# Reading the interface of a minibinder for acyl carrier protein

The target is an acyl carrier protein from Nostoc, or possibly one domain of it. The binding site is a mostly helical surface that mixes serines, hydrophobic side chains and acidic groups.

Target sequence: MELENLQIDSTLKISEVLKTKVTVAEIQAWLISYLASALEIASDEIDVTLPLHSYGLDSSAAVSLTGDLGDFLECQLEPDLLIDYPTIEALAQHLGDIEEITL

The binder is a 92-residue miniprotein that meets this site with its third and fourth helices.

Starting design: SNRALANRLGDLLARAAETGAAADYDRARDAAREVLRRFGSYRGHSPRVGFFVDAISDLLKALESGEPISKSEARAFRDLLRTFDIDRELNQ

Folding the sequences together gives this model.
Amino acid sequence: MELENLQIDSTLKISEVLKTKVTVAEIQAWLISYLASALEIASDEIDVTLPLHSYGLDSSAAVSLTGDLGDFLECQLEPDLLIDYPTIEALAQHLGDIEEITL
Amino acid sequence: SNRALANRLGDLLARAAETGAAADYDRARDAAREVLRRFGSYRGHSPRVGFFVDAISDLLKALESGEPISKSEARAFRDLLRTFDIDRELNQ
């Protein structure tokens, strides 16, 4: 019964040893709050389907976001992750799918 | 070497975030300028090289405006600088 939430992540770049249980919805909510604060706009102005660069998020802010998101998820994220997953929806789904698959 | 310069910038960013000292920020800004002077002309080579150059350029602008760097930001940039191999990217 102690194996329910354990994963061995020897092949995944995003996680090394242990995973936290964070849902796609929780990741999406975190990203919305983070971006609203960083862009100084209301959370309801964030469209999770739009590319983050369309809001004016520059490359250094993207690197910083991956560091802060990694702290929230308690894992190391590749700093250029937003090249492949440029929207809140895609990024949150990607990270949530990895956690669900490895469970 | 290119690897040594990238590693030095990453280490200096981590130190600046740890200490908050003006001298550490001065060294980090100088190293970032050197990175851009050496690699900036390659911005158009590929999307990954462009992202790298733009990230360091944006970072330098923030540091020059007096913005502090957090420990998480410094760690993220150190990871970028450690894993991004400009020589390999340029040679494919």

All structures here are predicted, and each mutation's effect is inferred from computation rather than measured. Every step is compared with the parent, meaning the best design so far, and a mutation is carried forward only if it scores above that parent.

## The hydrophobic center

The first step, F51L on binder helix 3, is expected to hurt badly. The phenylalanine lies against target S59, A62, V63, P79, D80 and I83, whereas the leucine variant cannot be placed reliably on the target. Leucine is hydrophobic too, but it probably cannot cover this patch as a broad, flat ring does.

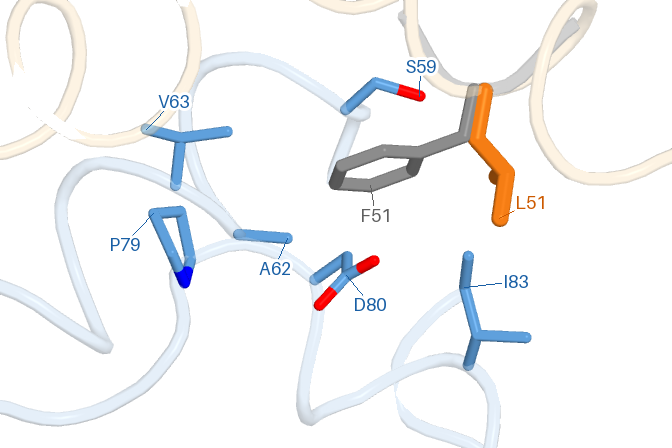
F51L overlaid on the parent's pose, with the old side chain in gray, the new one in orange, and target S59, A62, V63, P79, D80 and I83 in blue. The close-ups each come from a single predicted structure, whose polar contacts are dashed; the text counts only contacts that most of the models share.

On binder helix 4, A76I scores below the parent. Alanine rests its methyl group on target V63, and with isoleucine the arrangement of the complex becomes uncertain. The helices may approach too closely here to admit a bulky, branched side chain.

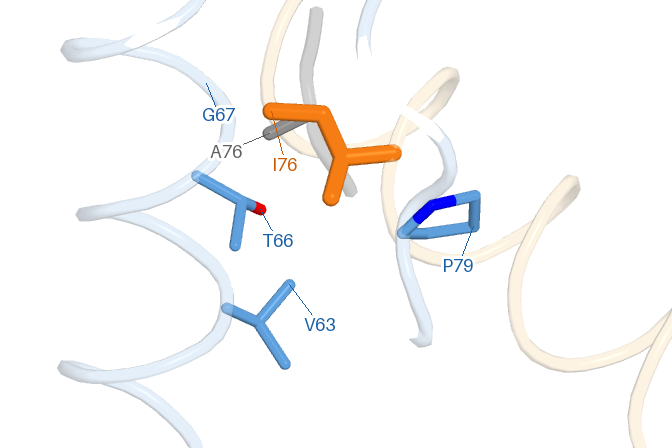
A76I with target V63, T66, G67 and P79.

## Beside the target's serine pair

D58Q, on binder helix 3, is computed to be favorable and gives a new parent. The binder's aspartate hydrogen-bonds to the backbone of target S59 and S60, but sits close to another negative charge, the target's own D58. Glutamine keeps those bonds and still touches target D58, so relief of repulsion is the likely benefit. Binder D79 also gains contact with target P79.

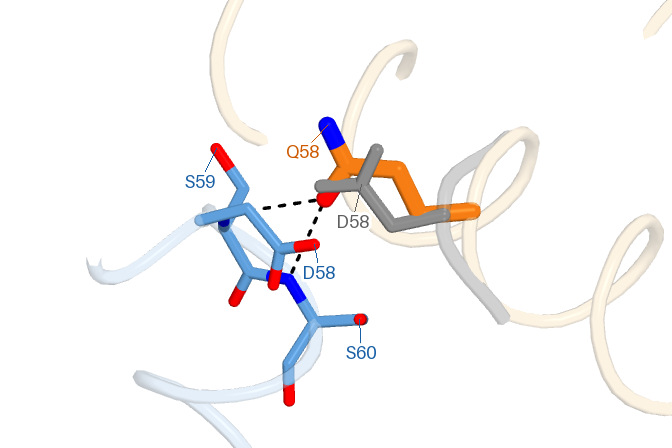
D58Q beside target D58, S59 and S60.

At the same position, Q58K scores far below the parent. Lysine might seem a natural partner for target D58, yet no dependable bound structure emerges in place of the one glutamine supports. Perhaps a positive charge is poorly suited to the start of the target helix, where backbone NH groups point outward.

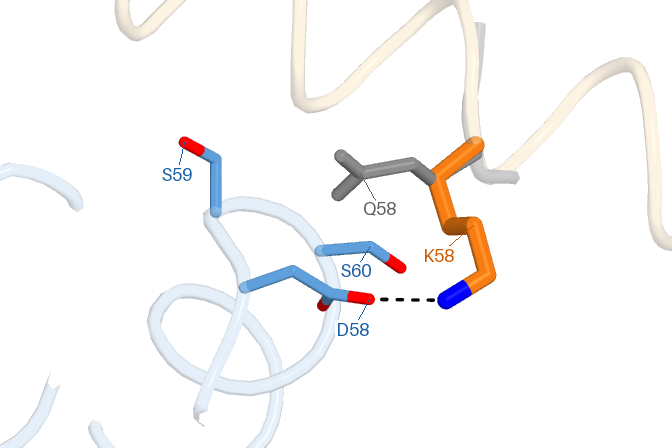
Q58K with target D58, S59 and S60.

## The inner face of helix 4

The binder mutation L80P is computed to be strongly unfavorable. Leucine leans on target P79, while the proline variant has no well-defined placement. Proline lacks a backbone NH and tends to bend helices, so the damage may extend beyond one lost contact.

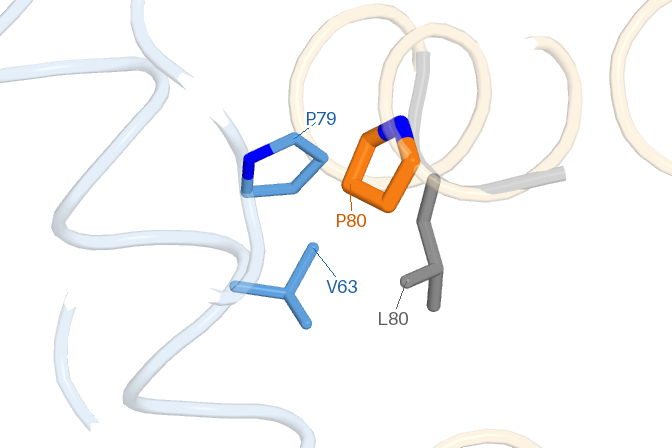
L80P overlaid on the parent's pose, near target V63 and P79.

A turn earlier in the binder helix, F77N is expected to hurt a great deal. The phenylalanine covers target S60 and V63, and with asparagine the prediction no longer settles on a binding mode. A short amide probably offers too little surface to replace the ring.

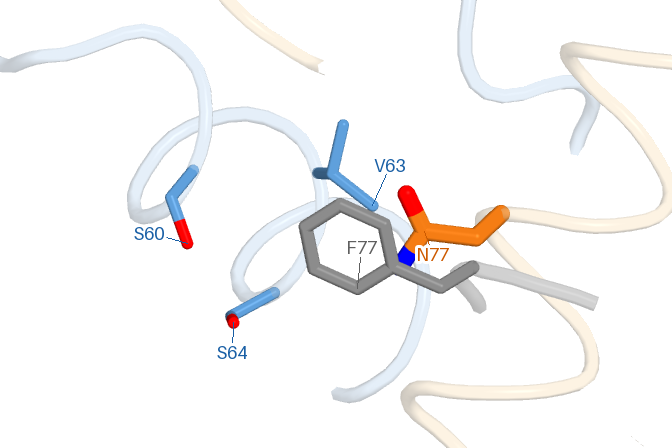
F77N facing target S60, V63 and S64.

F77H scores far above the parent and is carried forward. Histidine retains the packing against target S60 and V63 and adds a hydrogen bond to that serine. Elsewhere, binder L80 reaches target V63, while binder D79 leaves target P79. This partly polar spot seems to reward a ring that can also hydrogen-bond, a combination neither phenylalanine nor asparagine supplies.

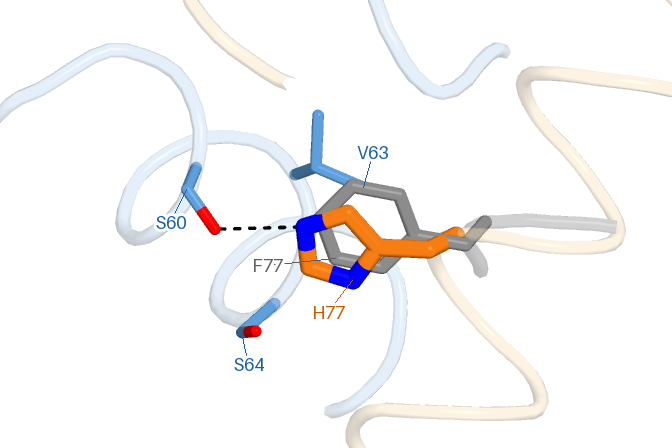
F77H facing target S60, V63 and S64.

## Around the rim

P47K, near the start of binder helix 3, scores about level with the parent and is not kept. Proline only grazes target I83, and lysine makes fuller contact with it. An added contact at the edge need not improve a design.

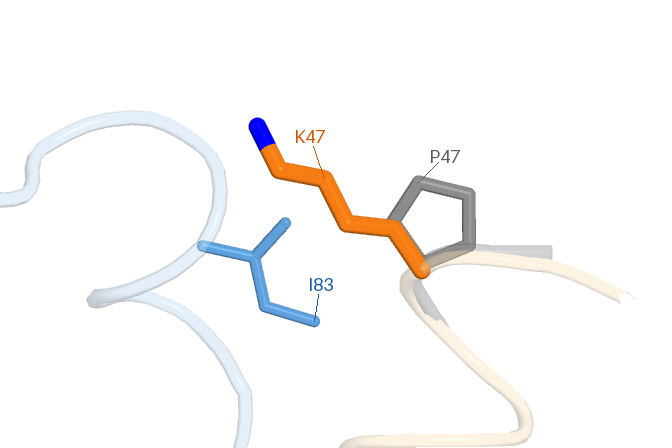
P47K next to target I83.

Further along that helix, Q58T is computed to be highly unfavorable. Threonine touches target D58 and S60 but lacks glutamine's hydrogen bonds to the target backbone. That loss need not be the cause: threonine branches right beside its own backbone, which could strain the binder helix or crowd the target.

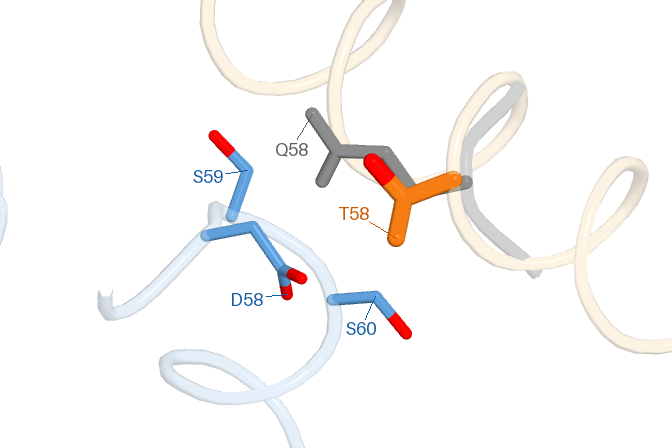
Q58T beside target D58, S59 and S60.

The charge reversal R75E, on binder helix 4, scores far below the parent. Arginine forms a salt bridge with target D71, whereas glutamate finds no lasting partner. Binder S72 also loses its hydrogen bond to target D68, although binder Q58 gains contact with target S59. Turning an attraction into a repulsion most likely accounts for the drop.

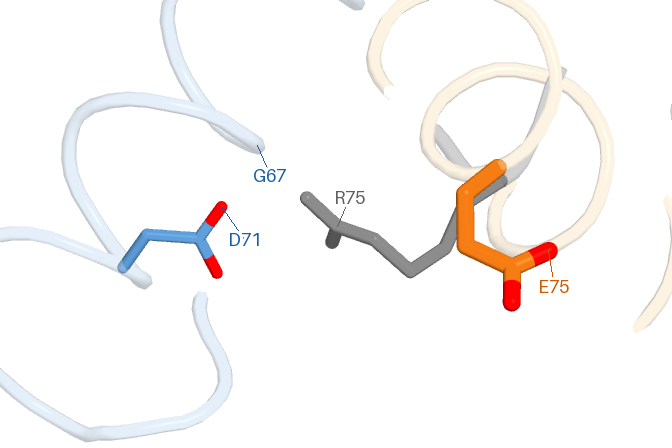
R75E with target G67 and D71.

## In and around the hydrophobic patch

L80Y, on binder helix 4, is expected to help, and it joins D58Q and F77H in the parent. Tyrosine sits on target V63 and P79 just as leucine does, possibly with a better fit from its flat ring.

The contacts of binder helix 3 shift as well. Its P47 settles onto target I83, and its F51 leaves target V63. Binder R48 gains a salt bridge to target E78 and packing against target D80, while giving up target I83 and a salt bridge to target D84. The gain may owe something to this wider adjustment.

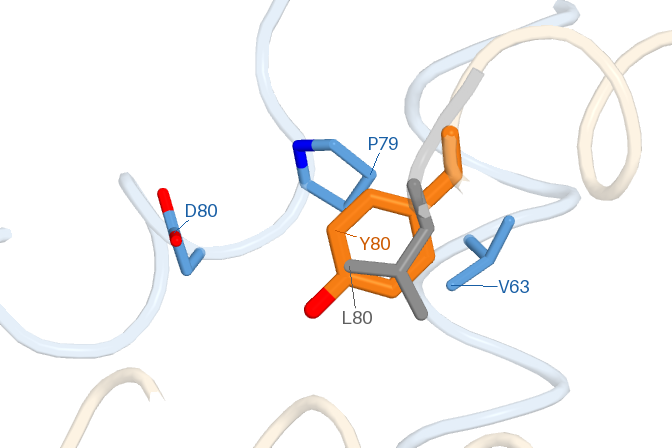
L80Y against target V63, P79 and D80.

On binder helix 3, L59F is computed to be roughly neutral, so leucine stays. Both side chains merely brush target S60, which suggests that the larger ring adds little to the interface.

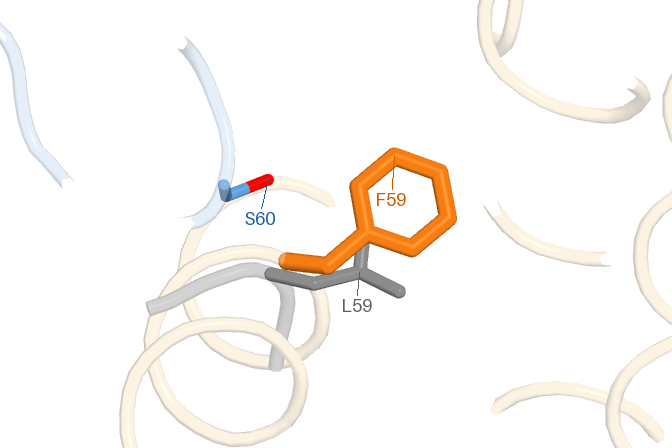
L59F near target S60.

Back on binder helix 4, Y80I is expected to hurt severely. Tyrosine spans target V63 and P79, but the isoleucine variant yields no trustworthy complex. Since leucine is workable here, shape seems to matter beyond hydrophobicity, and isoleucine's branch near the backbone may fit poorly.

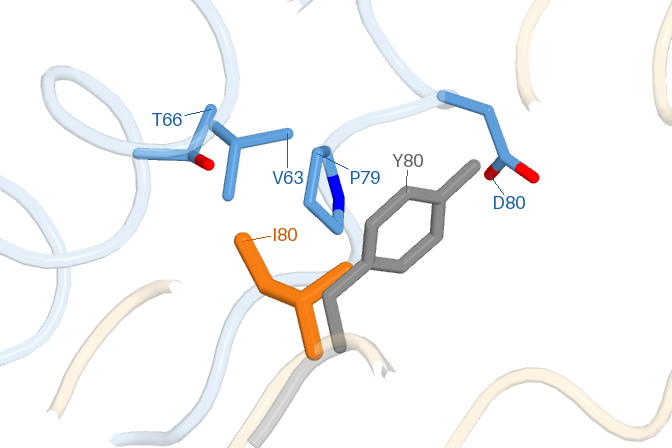
Y80I overlaid on the parent's pose, with target V63, T66, P79 and D80.

## The polar flank of helix 4

The binder mutation D79N scores about the same as the parent, which stays in place. Aspartate has only a glancing contact with target Q76 at this stage, and asparagine has no consistent contact at all. The negative charge appears to matter little.

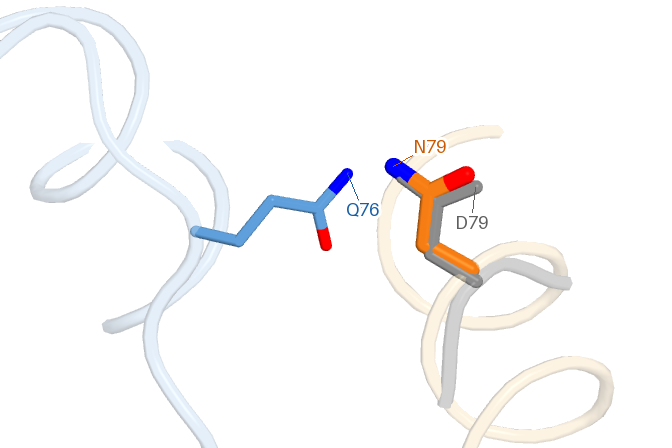
D79N near target Q76.

D79S is expected to make no real difference and is not carried forward. Serine turns the marginal contact with target Q76 into a hydrogen bond. At an edge, such a bond may simply replace one with water, for little net gain.

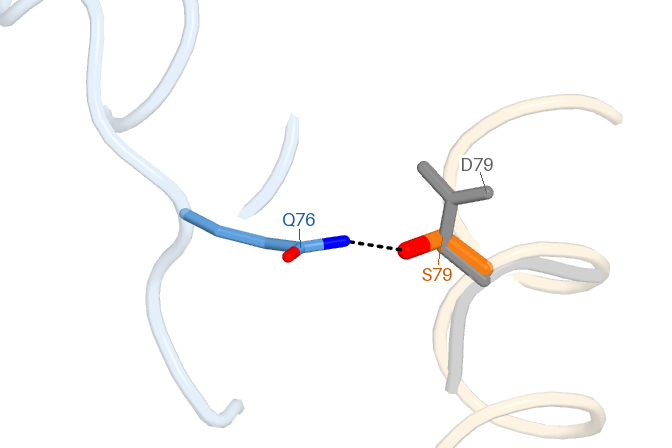
D79S near target Q76.

Two turns earlier in the binder, S72N is computed to be neutral, leaving the parent unchanged. Serine and asparagine each just skim target D68, so neither seems to contribute much.

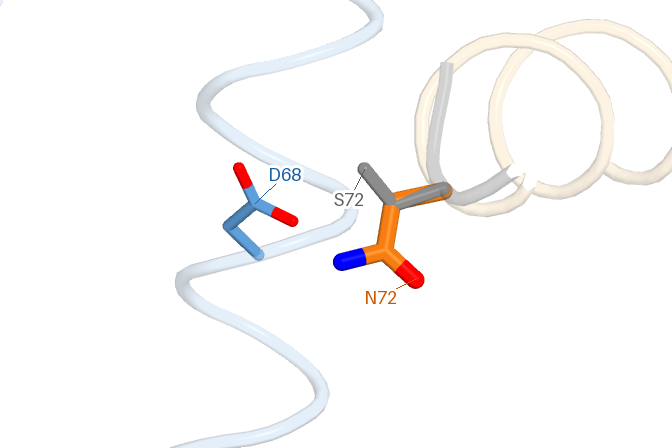
S72N beside target D68.

## Where helix 3 meets the serines

The binder mutation Q58G scores on a par with the parent, and glutamine is retained. Glutamine contacts target D58 and S59 and hydrogen-bonds to the backbone of target S59 and S60, while glycine hardly reaches target D58 and S60.

The contacts alone do not explain this tie. The hydrogen bonds appear dispensable, and the results with aspartate, lysine and threonine suggest that avoiding charge and branching near the backbone matters more.

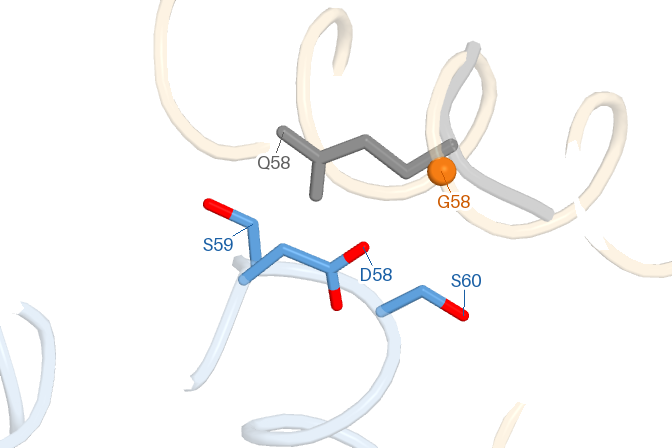
Q58G with target D58, S59 and S60.

A55I, a turn away in the binder, is computed to be very unfavorable. Alanine fits against target S59, and isoleucine touches both that residue and target V63. Despite the extra contact, its bulk may keep the surrounding surfaces from seating properly.

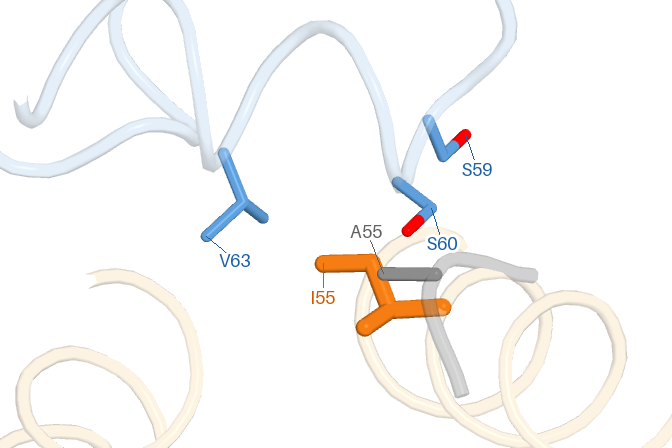
A55I facing target S59, S60 and V63.

At the neighboring binder position, D54F scores far below the parent. Aspartate makes only faint contact with target S59, yet phenylalanine leaves the binder's placement in doubt. So slight a contact cannot explain the result, though the large ring may get in the way.

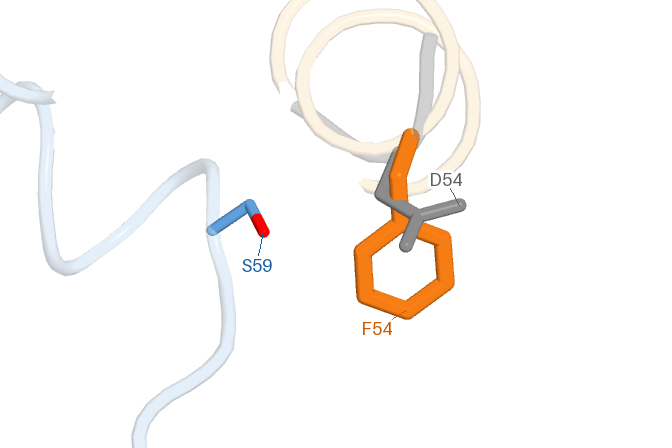
D54F near target S59.

## The interface as a whole

The best design in the series carries D58Q+F77H+L80Y. It scores far above the starting design, and its interface is predicted with confidence.

Final design: SNRALANRLGDLLARAAETGAAADYDRARDAAREVLRRFGSYRGHSPRVGFFVDAISQLLKALESGEPISKSEARAHRDYLRTFDIDRELNQ

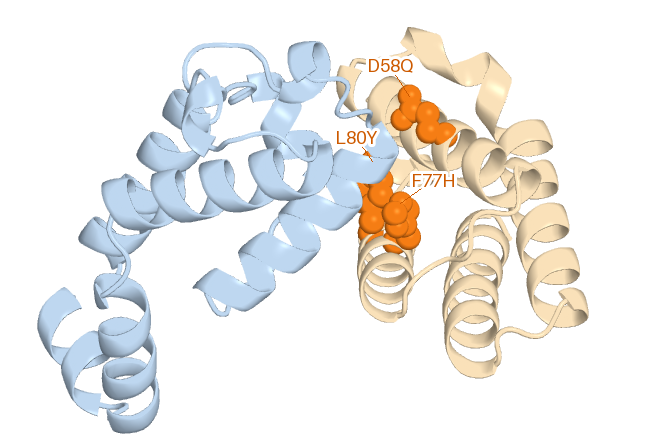
The whole final complex, with the target in pale blue, the binder in pale orange, and the side chains of D58Q+F77H+L80Y as orange spheres.

The predictions favor a binder built around three rings. Binder F51 covers the patch formed by target S59, A62, P79, D80 and I83. Binder H77 combines packing on target V63 with hydrogen bonds to target S60, and binder Y80 lies across target V63 and P79. Between them, small side chains are preferred at binder positions 55 and 76, where alanine sits against target S59 and V63 respectively.

Around that center, the modelled interface pairs arginines with acids. Binder R75 meets target D71, and binder R48, which no step tests directly, meets target E78 and D80. Binder position 58 does best with uncharged glutamine or glycine. Binder positions 47, 59, 72 and 79 tolerate the substitutions tried without benefiting from them.

In the binder, the predictions argue against an acid at 75, against aspartate, lysine or threonine at 58, and against added bulk at 54, 55 or 76. They also disfavor trading the rings for leucine at 51 or asparagine at 77, and placing isoleucine or proline at 80.